# A nanobody against the glycerol-3-phosphate responsive antiterminator

Target, the glycerol-3-phosphate responsive antiterminator: MNLPSALTAAADLVGRFREFPCGAAVKSPEQLDAALGCRCGAIFILRANGLELAPVVRRIHQAGKLAVVHLDLVDGVAADHSGVRWLARCGADAIISSHGQAVRAVRAEGLIAIQRLLCVNRISVELGLAAVARAQPDIVELLPGIILPSVADLVLPRLSVPLLAGGFIRDAAAARRVLDTGAIAVTTSERALWDAW

Starting nanobody, numbered sequentially along the chain: QVQLVESGGGLVQAGGSLRLSCAASGRTYLIFAMAWFRQAPGKEREFVAAVYYDGSTKYADSVKGRFTISRDNAKNTVFLQMNSLKPEDTAVYYCAATWLVNRRVDVGAFHYWGQGTQVTVSS

Computed backbone of the complex, before any changes:
């Protein structure tokens, strides 16, 4: 079986966001069922059991979508190179972690590496940007995404890779403001945002 | 991880024409927009023209009607056709690219830069 290269997979993910700039973030089987039929081209798995992950990813792929897995939120899987290899075997297209070593391991496995940038205060932003520079992810996810307009001048000039925004984006107006700031997509668990704005 | 290489600069007489090229390589799927900037000695780098992912374009007022930006999607190459050149157009011309989708044209909005190509317009 021929698997797409990391470059091909990254181009596909970015292309899907250009068609519809939203990722469906799911925490439960009920949310997954709804997300499989929605317009979003990528599903973000925010909670999973490591032993049950492969069937979930297969369902996502059968729906014609990409699977993005939050490594740090997968029960029974460590945020290290072995955990990354497990997610790769489960078929994950992209892997998110806040840990620089995990991000580097994702890159080493030839998968799409997404590093979470947690914006709590100015110090956490500066430390996060330094960590991003060291780990060299393919994409950065800013959390909480709703604040992007307030921190854009601090963050965006220092990112040589695209930014996703996730967290507290609860309606179309908020999503539009975040996208207008320059993020390539929003991620949200709000089902009303998965098909239109 | 995006590399940009400019070509086509040189010496030309006022009223003449010149065509600049910029080839992008590497992770080119990241590119939402490509643009040309220029910098004359002792001056700040200024926006000249941009072409976006959807094919739309934007121009600085000083070059409208004289310069045309275009791209060859198959080769990830952008061109700047410069007609009716004036001595004031003398500058190093830089190719730039960005992943940002907000369509800003200031220097800070662009993340990938070429090394530049000299254009000299003699009177």
């Amino acid at each position: 079986m021929n698997l797409p290269s990391a470059l091909t997979a990254a181009a596909d993910l970015v292309g899907r966001f250009r068609e519809f700039p939203c990722g469906a973030a799911v925490k439960s089987p009920e949310q997954l069922d709804a997300a499989l039929g929605c317009r979003c081209g990528a599903i973000f798995i925010l909670r999973a059991n490591g032993l049950e992950l492969a069937p979930v990813v297969r369902r996502i792929h059968q729906a014609g979508k990409l699977a993005v897995v939050h490594l740090d939120l997968v029960d029974g899987v460590a945020a290290d190179h072995s955990g990354v290899r497990w997610l790769a075997r489960c078929g994950a297209d992209a892997i998110i972690s806040s840990h620089g070593q995990a991000v580097r391991a994702v890159r080493a496995e030839g998968l799409i590496a997404i590093q979470r940038l947690l914006c709590v205060n100015r110090i956490s932003v500066e430390l996060g940007l330094a960590a991003v520079a060291r780990a060299q992810p393919d994409i950065v996810e800013l959390l909480p995404g709703i604040i992007l307009p307030s921190v854009a001048d601090l963050v965006l000039p220092r990112l040589s890779v695209p930014l996703l925004a996730g967290g507290f984006i609860r309606d179309a107006a908020a999503a539009r403001r975040v996208l207008d700031t320059g993020a390539i997509a929003v991620t949200t668990s709000e089902r009303a945002l998965w098909d239109a704005w | 991880q995006v590399q940009l290489v400019e070509s086509g600069g040189g010496l030309v007489q006022a009223g003449g024409s010149l065509r600049l090229s910029c080839a992008a390589s590497g992770r080119t799927y990241l590119i939402f927009a490509m643009a040309w900037f220029r910098q004359a000695p002792g001056k700040e780098r200024e926006f000249v023209a941009a072409v976006y992912y959807d094919g739309s374009t934007k121009y600085a007022d000083s070059v409208k009607g004289r310069f045309t930006i275009s791209r060859d999607n198959a080769k990830n190459t952008v061109f700047l056709q410069m007609n009716s050149l004036k001595p004031e157009d003398t500058a190093v011309y830089y190719c730039a690219a960005t992943w940002l989708v907000n369509r800003r044209v200031d220097v800070g909005a662009f993340h990938y830069w070429g090394q530049g190509t000299q254009v000299t317009v003699s009177s």

All structures and binding outcomes here were predicted by computer, and none was measured.

## The binder's loops at target L159, R18 and D138

The first mutant was H111E, in the binder's CDR3, where the histidine hydrogen-bonded to the backbone of target L156 and L159. The complex was predicted to form far less readily than with the starting design, which remained the reference. The model could not place the mutant reliably. A carboxylate may sit poorly beside backbone carbonyls, to which it cannot donate a hydrogen bond.

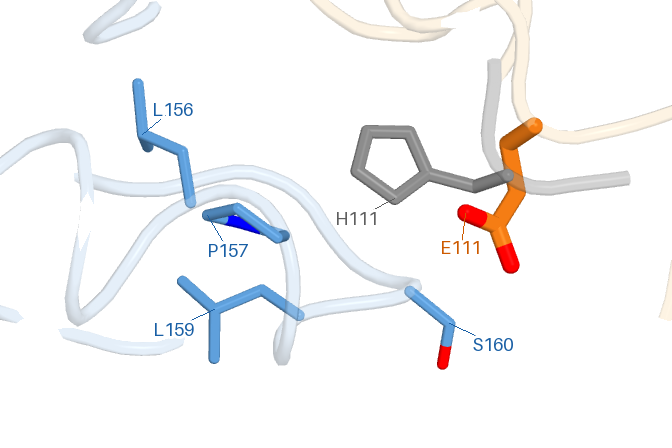
H111E beside target L156, P157, L159 and S160, with the old side chain gray, the new one orange and the target's residues blue. Throughout, dashed lines are the polar contacts of just the one model drawn; the description keeps to bonds found in a majority of the models.

Y53S, in CDR2, replaced a tyrosine that lay against target R18. Predicted binding went sharply downward, and no dependable binding mode emerged. Serine is probably too short to cover the arginine as a ring can.

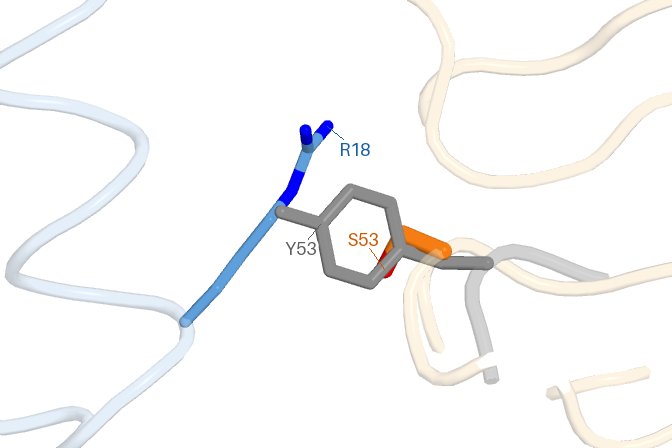
Y53S with target R18.

R27K and H111L came together, changing the CDR1 arginine that formed a salt bridge with target D138 and the histidine bonded to the target backbone. Predicted affinity fell far below the reference, and the docking was uncertain. Lysine keeps the charge but alters its geometry, while leucine has no polar group; either could have been responsible.

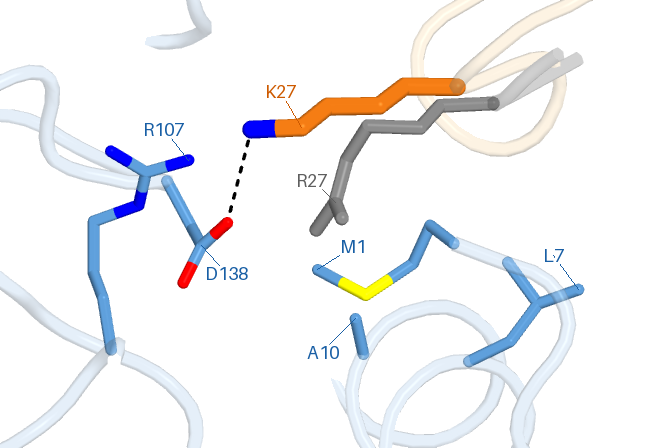
R27K among target M1, L7, A10, R107 and D138.

## The target helix around A10 and the backbone around L159

Y29L changed a CDR1 tyrosine that rested on L7, A10, A11 and V14 of a target helix and made a backbone hydrogen bond with target R18. Against the reference, the prediction was a large loss. With no trustworthy complex to inspect, the inference was that greasiness alone could not replace a broad, flat ring.

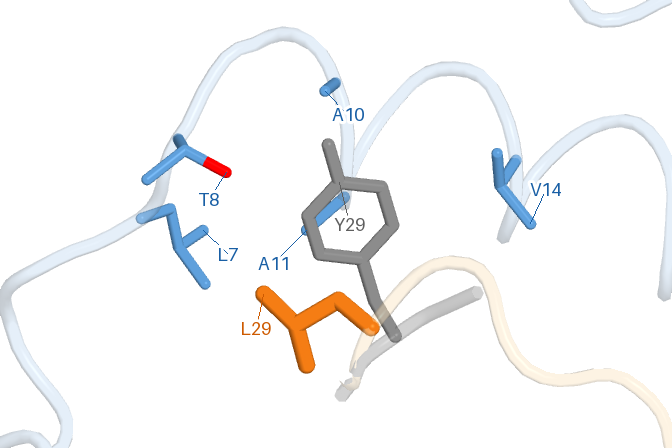
Y29L beside target L7, T8, A10, A11 and V14.

Y29Q put an amide in place of the same helix-facing ring. The complex was expected to form much less readily, and its geometry was unresolved. A flexible polar chain is probably a poor partner for alanine, valine and leucine.

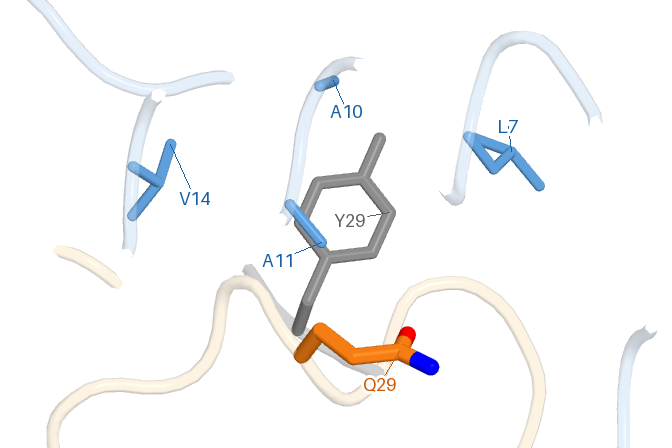
Y29Q facing target L7, A10, A11 and V14.

H111N exchanged the histidine at the backbone of target L156 and L159 for asparagine. Computed binding moved plainly downward, with no secure placement. Asparagine can also donate hydrogen bonds, but that ability was apparently not enough in this setting.

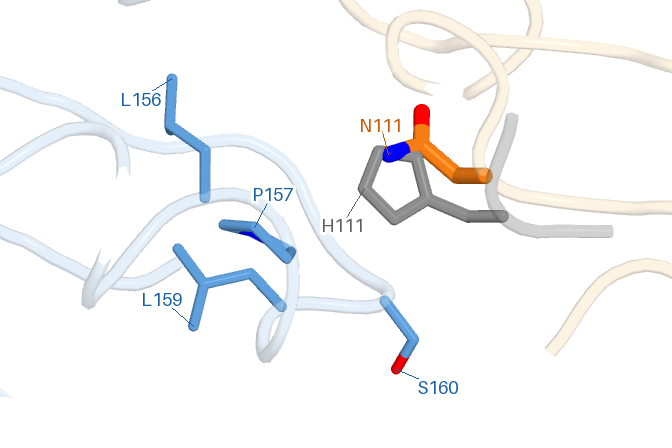
H111N near target L156, P157, L159 and S160.

Y29N substituted a short amide for the tyrosine on the target helix. Modelled affinity dropped far below the reference, and the binder found no convincing position. Asparagine would presumably leave much of the nonpolar patch uncovered.

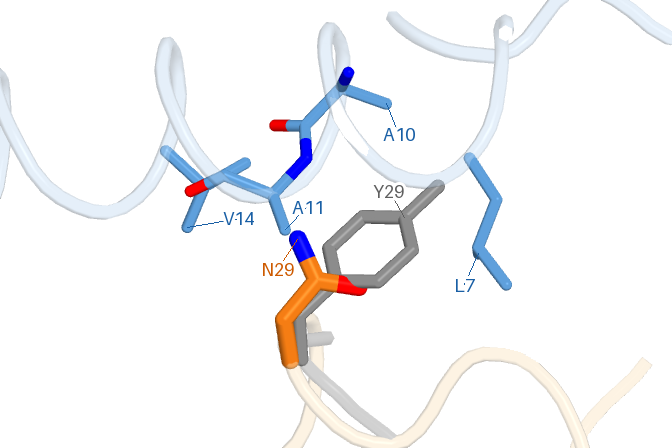
Y29N laid onto the earlier design's pose, with target L7, A10, A11 and V14.

H111P replaced the histidine that bonded to target L156 and L159. The predicted result was a clear loss, again without a reliable structure. Proline has no hydrogen-bond donor and restricts the backbone, and either property might have mattered.

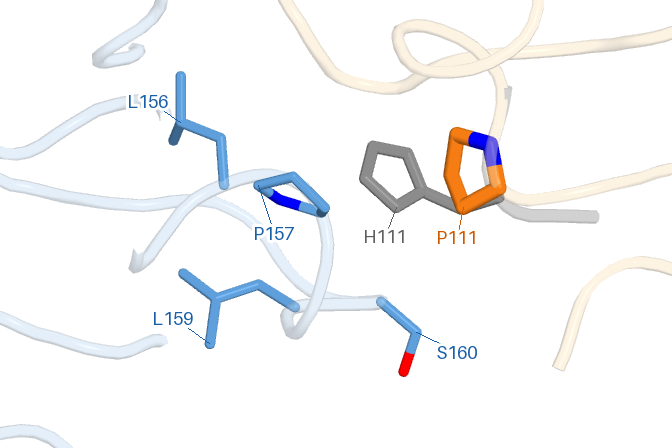
H111P near target L156, P157, L159 and S160.

H111V and Y112V changed that histidine together with its neighbor, a tyrosine that lay against target S160 and hydrogen-bonded to its backbone. The complex was predicted to form far less readily and could not be modelled with confidence. Valines offer little polar chemistry to an exposed backbone, though the two mutations could not be judged separately.

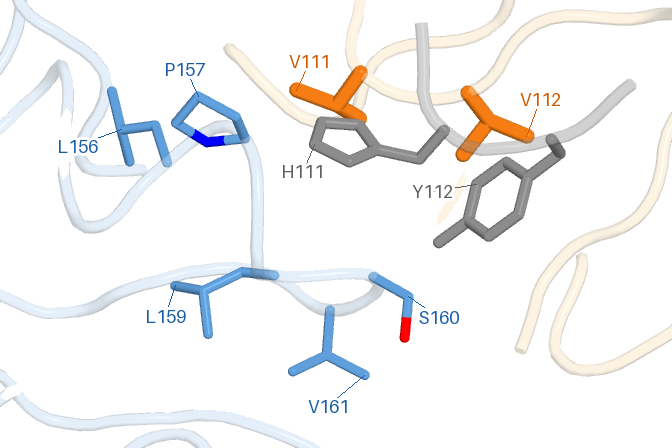
H111V and Y112V with target L156, P157, L159, S160 and V161.

Y29E introduced a charge where the tyrosine covered target L7, A10, A11 and V14. The direction of predicted binding was steeply downward, and the arrangement was left in doubt. Stripping water from a carboxylate against a nonpolar surface would be costly. The starting design was still the reference.

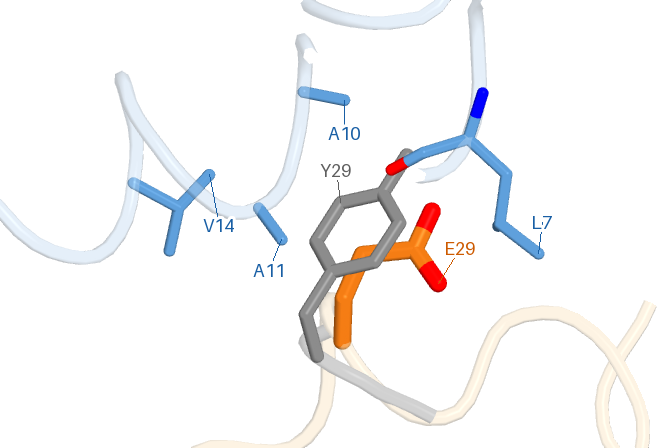
Y29E facing target L7, A10, A11 and V14.

## The surface near target G182 and R18

L100Q altered a CDR3 leucine that touched target L156 and G182. Predicted affinity rose above the reference, and this mutant took its place. Q100 kept the contact with L156 but not with G182. Elsewhere, binder H111 settled against target P157 and gave up its bond to the L156 backbone, while binder L30 lost its backbone bond with target R18. Glutamine may suit a partly exposed position, but the contacts did not explain the improvement.

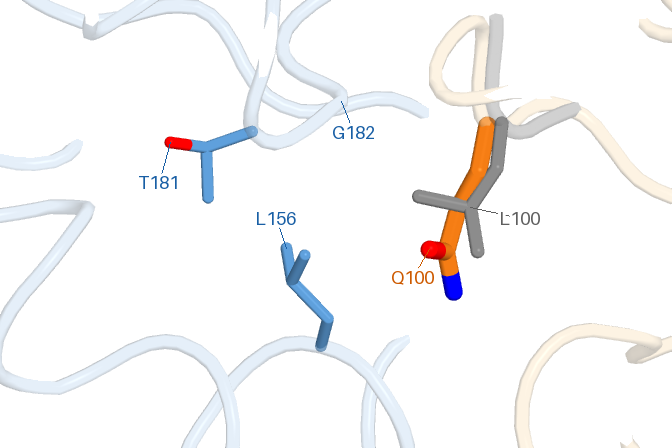
L100Q with target L156, T181 and G182.

F32Y added a hydroxyl to a CDR1 phenylalanine that only grazed target R18. The prediction was a gain, so the reference now carried both L100Q and F32Y. Y32 was just as marginal a contact, and binder N102 stopped resting on target T181. Any benefit may have been indirect, perhaps through the shape of the loop.

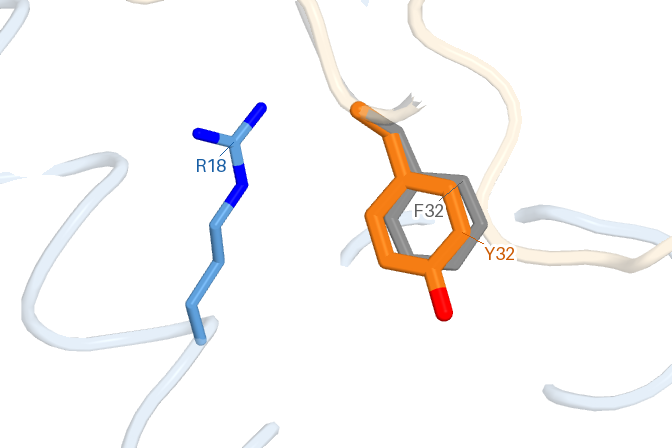
F32Y near target R18.

## The helix face and the neighboring R18

Y29F removed the hydroxyl from the binder's tyrosine, which in this reference lay on target A10, A11 and V14 and kept its backbone bond with R18. The complex was predicted to form less readily. F29 retained those contacts and also reached target L7, while binder H111 lost its bond to the target L159 backbone. The ring seemed sufficient to preserve the docking, but no direct contact accounted for the preference for tyrosine.

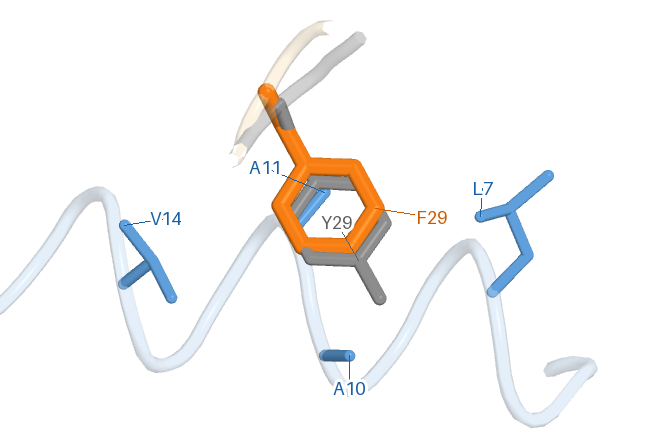
Y29F against target L7, A10, A11 and V14.

Y29H put a smaller, more polar ring in place of the tyrosine on that same patch. Computed binding went strongly downward. H29 still touched target A10 and A11 and kept the backbone bond with R18, but no longer met V14. Ring size and nonpolar area therefore seemed to matter along with aromaticity.

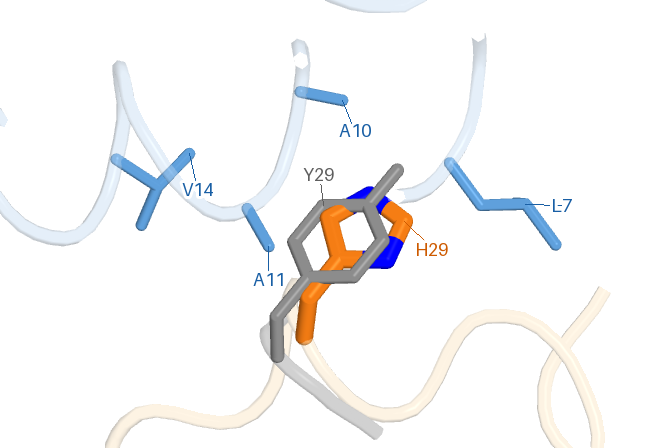
Y29H against target L7, A10, A11 and V14.

Y53E and V101Y were made together. Binder Y53 had lain against target R18, while binder V101 touched target G182 and I184 and shared a backbone hydrogen bond with G182. Predicted affinity decreased relative to the reference. E53 stayed against R18 and formed a salt bridge with it. Y101 also leaned on R18 and hydrogen-bonded to it, keeping I184 and the backbone bond but losing the close fit on G182. The new polar interactions may not have repaid the cost of desolvation or altered packing, and neither mutation could be blamed individually.

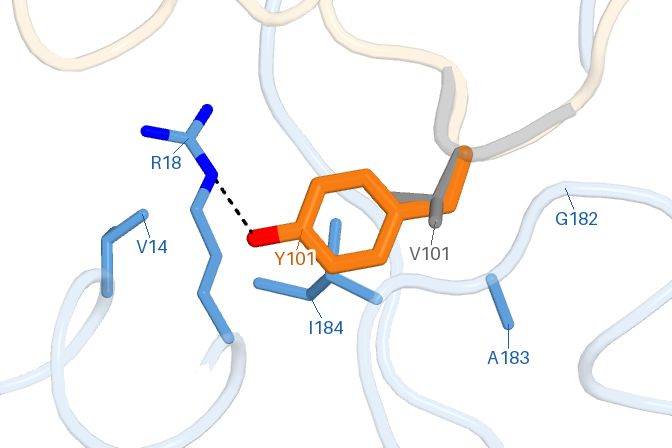
V101Y among target V14, R18, G182, A183 and I184.

Y29M offered a flexible nonpolar chain in place of the ring on target A10, A11 and V14. The modelled outcome was a heavy loss, with no settled binding mode. Like leucine, methionine probably could not reproduce the rigid, flat surface of tyrosine.

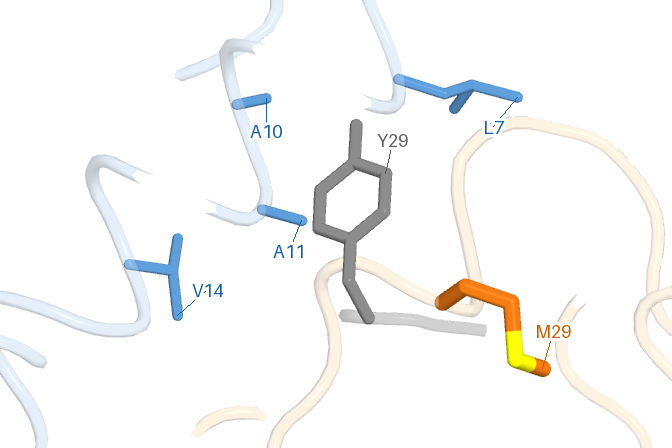
Y29M facing target L7, A10, A11 and V14.

## CDR1 and CDR3 at the target backbone and helix

A33G and H111N were combined in one mutant. Binder A33, in CDR1, had no consistent contact with the target, while H111 now lay against target P157 and bonded to the backbone of L159. The complex was predicted to form more readily, and both mutations were carried into the reference. G33 likewise made no lasting contact. N111 hydrogen-bonded to the backbone of both L156 and L159, without the P157 contact, and binder W99 no longer rested on target S160.

H111N alone had lowered predicted binding in the starting design, so context evidently mattered. Glycine may have let the loops adjust, or the earlier L100Q and F32Y may have prepared the site. No mutant separated these possibilities.

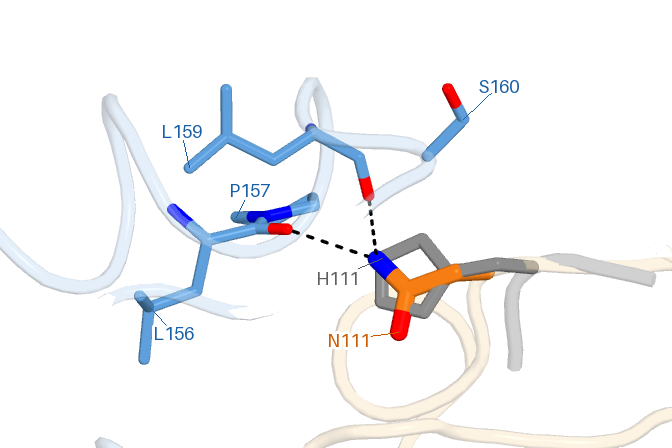
H111N with target L156, P157, L159 and S160.

Y29I replaced the tyrosine, which in the new reference covered target L7, A10, A11 and V14. Predicted binding turned sharply downward, and the model gave no credible docking. A branched aliphatic chain again appeared unable to stand in for the ring.

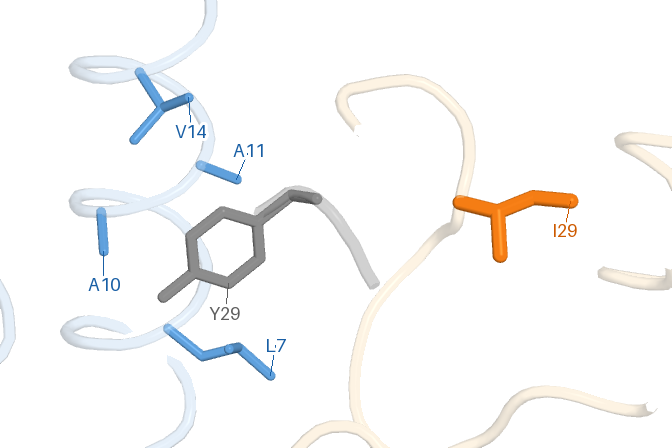
Y29I laid onto the earlier design's pose, with target L7, A10, A11 and V14.

## What the target wants from a binder

The best design carried F32Y, A33G, L100Q and H111N. It was predicted to bind far better than the starting nanobody, with a confidently modelled interface.

Final sequence: QVQLVESGGGLVQAGGSLRLSCAASGRTYLIYGMAWFRQAPGKEREFVAAVYYDGSTKYADSVKGRFTISRDNAKNTVFLQMNSLKPEDTAVYYCAATWQVNRRVDVGAFNYWGQGTQVTVSS

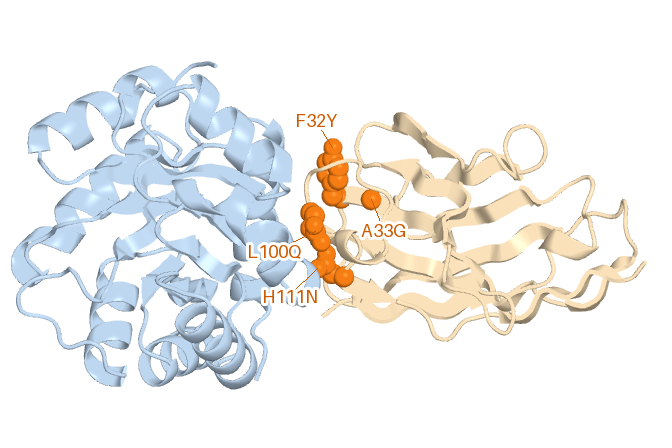
The whole final complex, with the target pale blue, the binder pale orange and the side chains that differ from the start shown as orange spheres.

The predictions favored a large aromatic ring at binder position 29, lying across target L7, A10, A11 and V14. Tyrosine did best, phenylalanine was the least damaging substitute, and histidine, aliphatic, amide and acidic side chains all fared far worse. Target R18 was held by backbone hydrogen bonds involving binder residues 29 to 31 and by the side chain of Y53. Serine at 53 was disfavored, as was Y53E paired with V101Y, despite its salt bridge. Binder R27 paired with target D138, although it also lay near the like-charged target R107; its only replacement came in a double mutant.

In CDR3, binder W99 was never varied, but it sat among target L156, L159, V161, P162 and L163 and hydrogen-bonded to the backbone there. Binder V101 and N102 met the target around T181, G182 and I184, and Y112 engaged the S160 backbone. Position 111 appeared to need a neutral hydrogen-bonding side chain, either histidine or, in the final context with G33, asparagine. Glutamate and proline there were disfavored, as were the double mutants containing leucine or valine.

Overall, the predictions favored keeping the aromatic contacts and backbone hydrogen bonds while tuning the residues beside them, with glutamine at 100 and tyrosine at 32. Added contacts alone were a poor guide to predicted binding.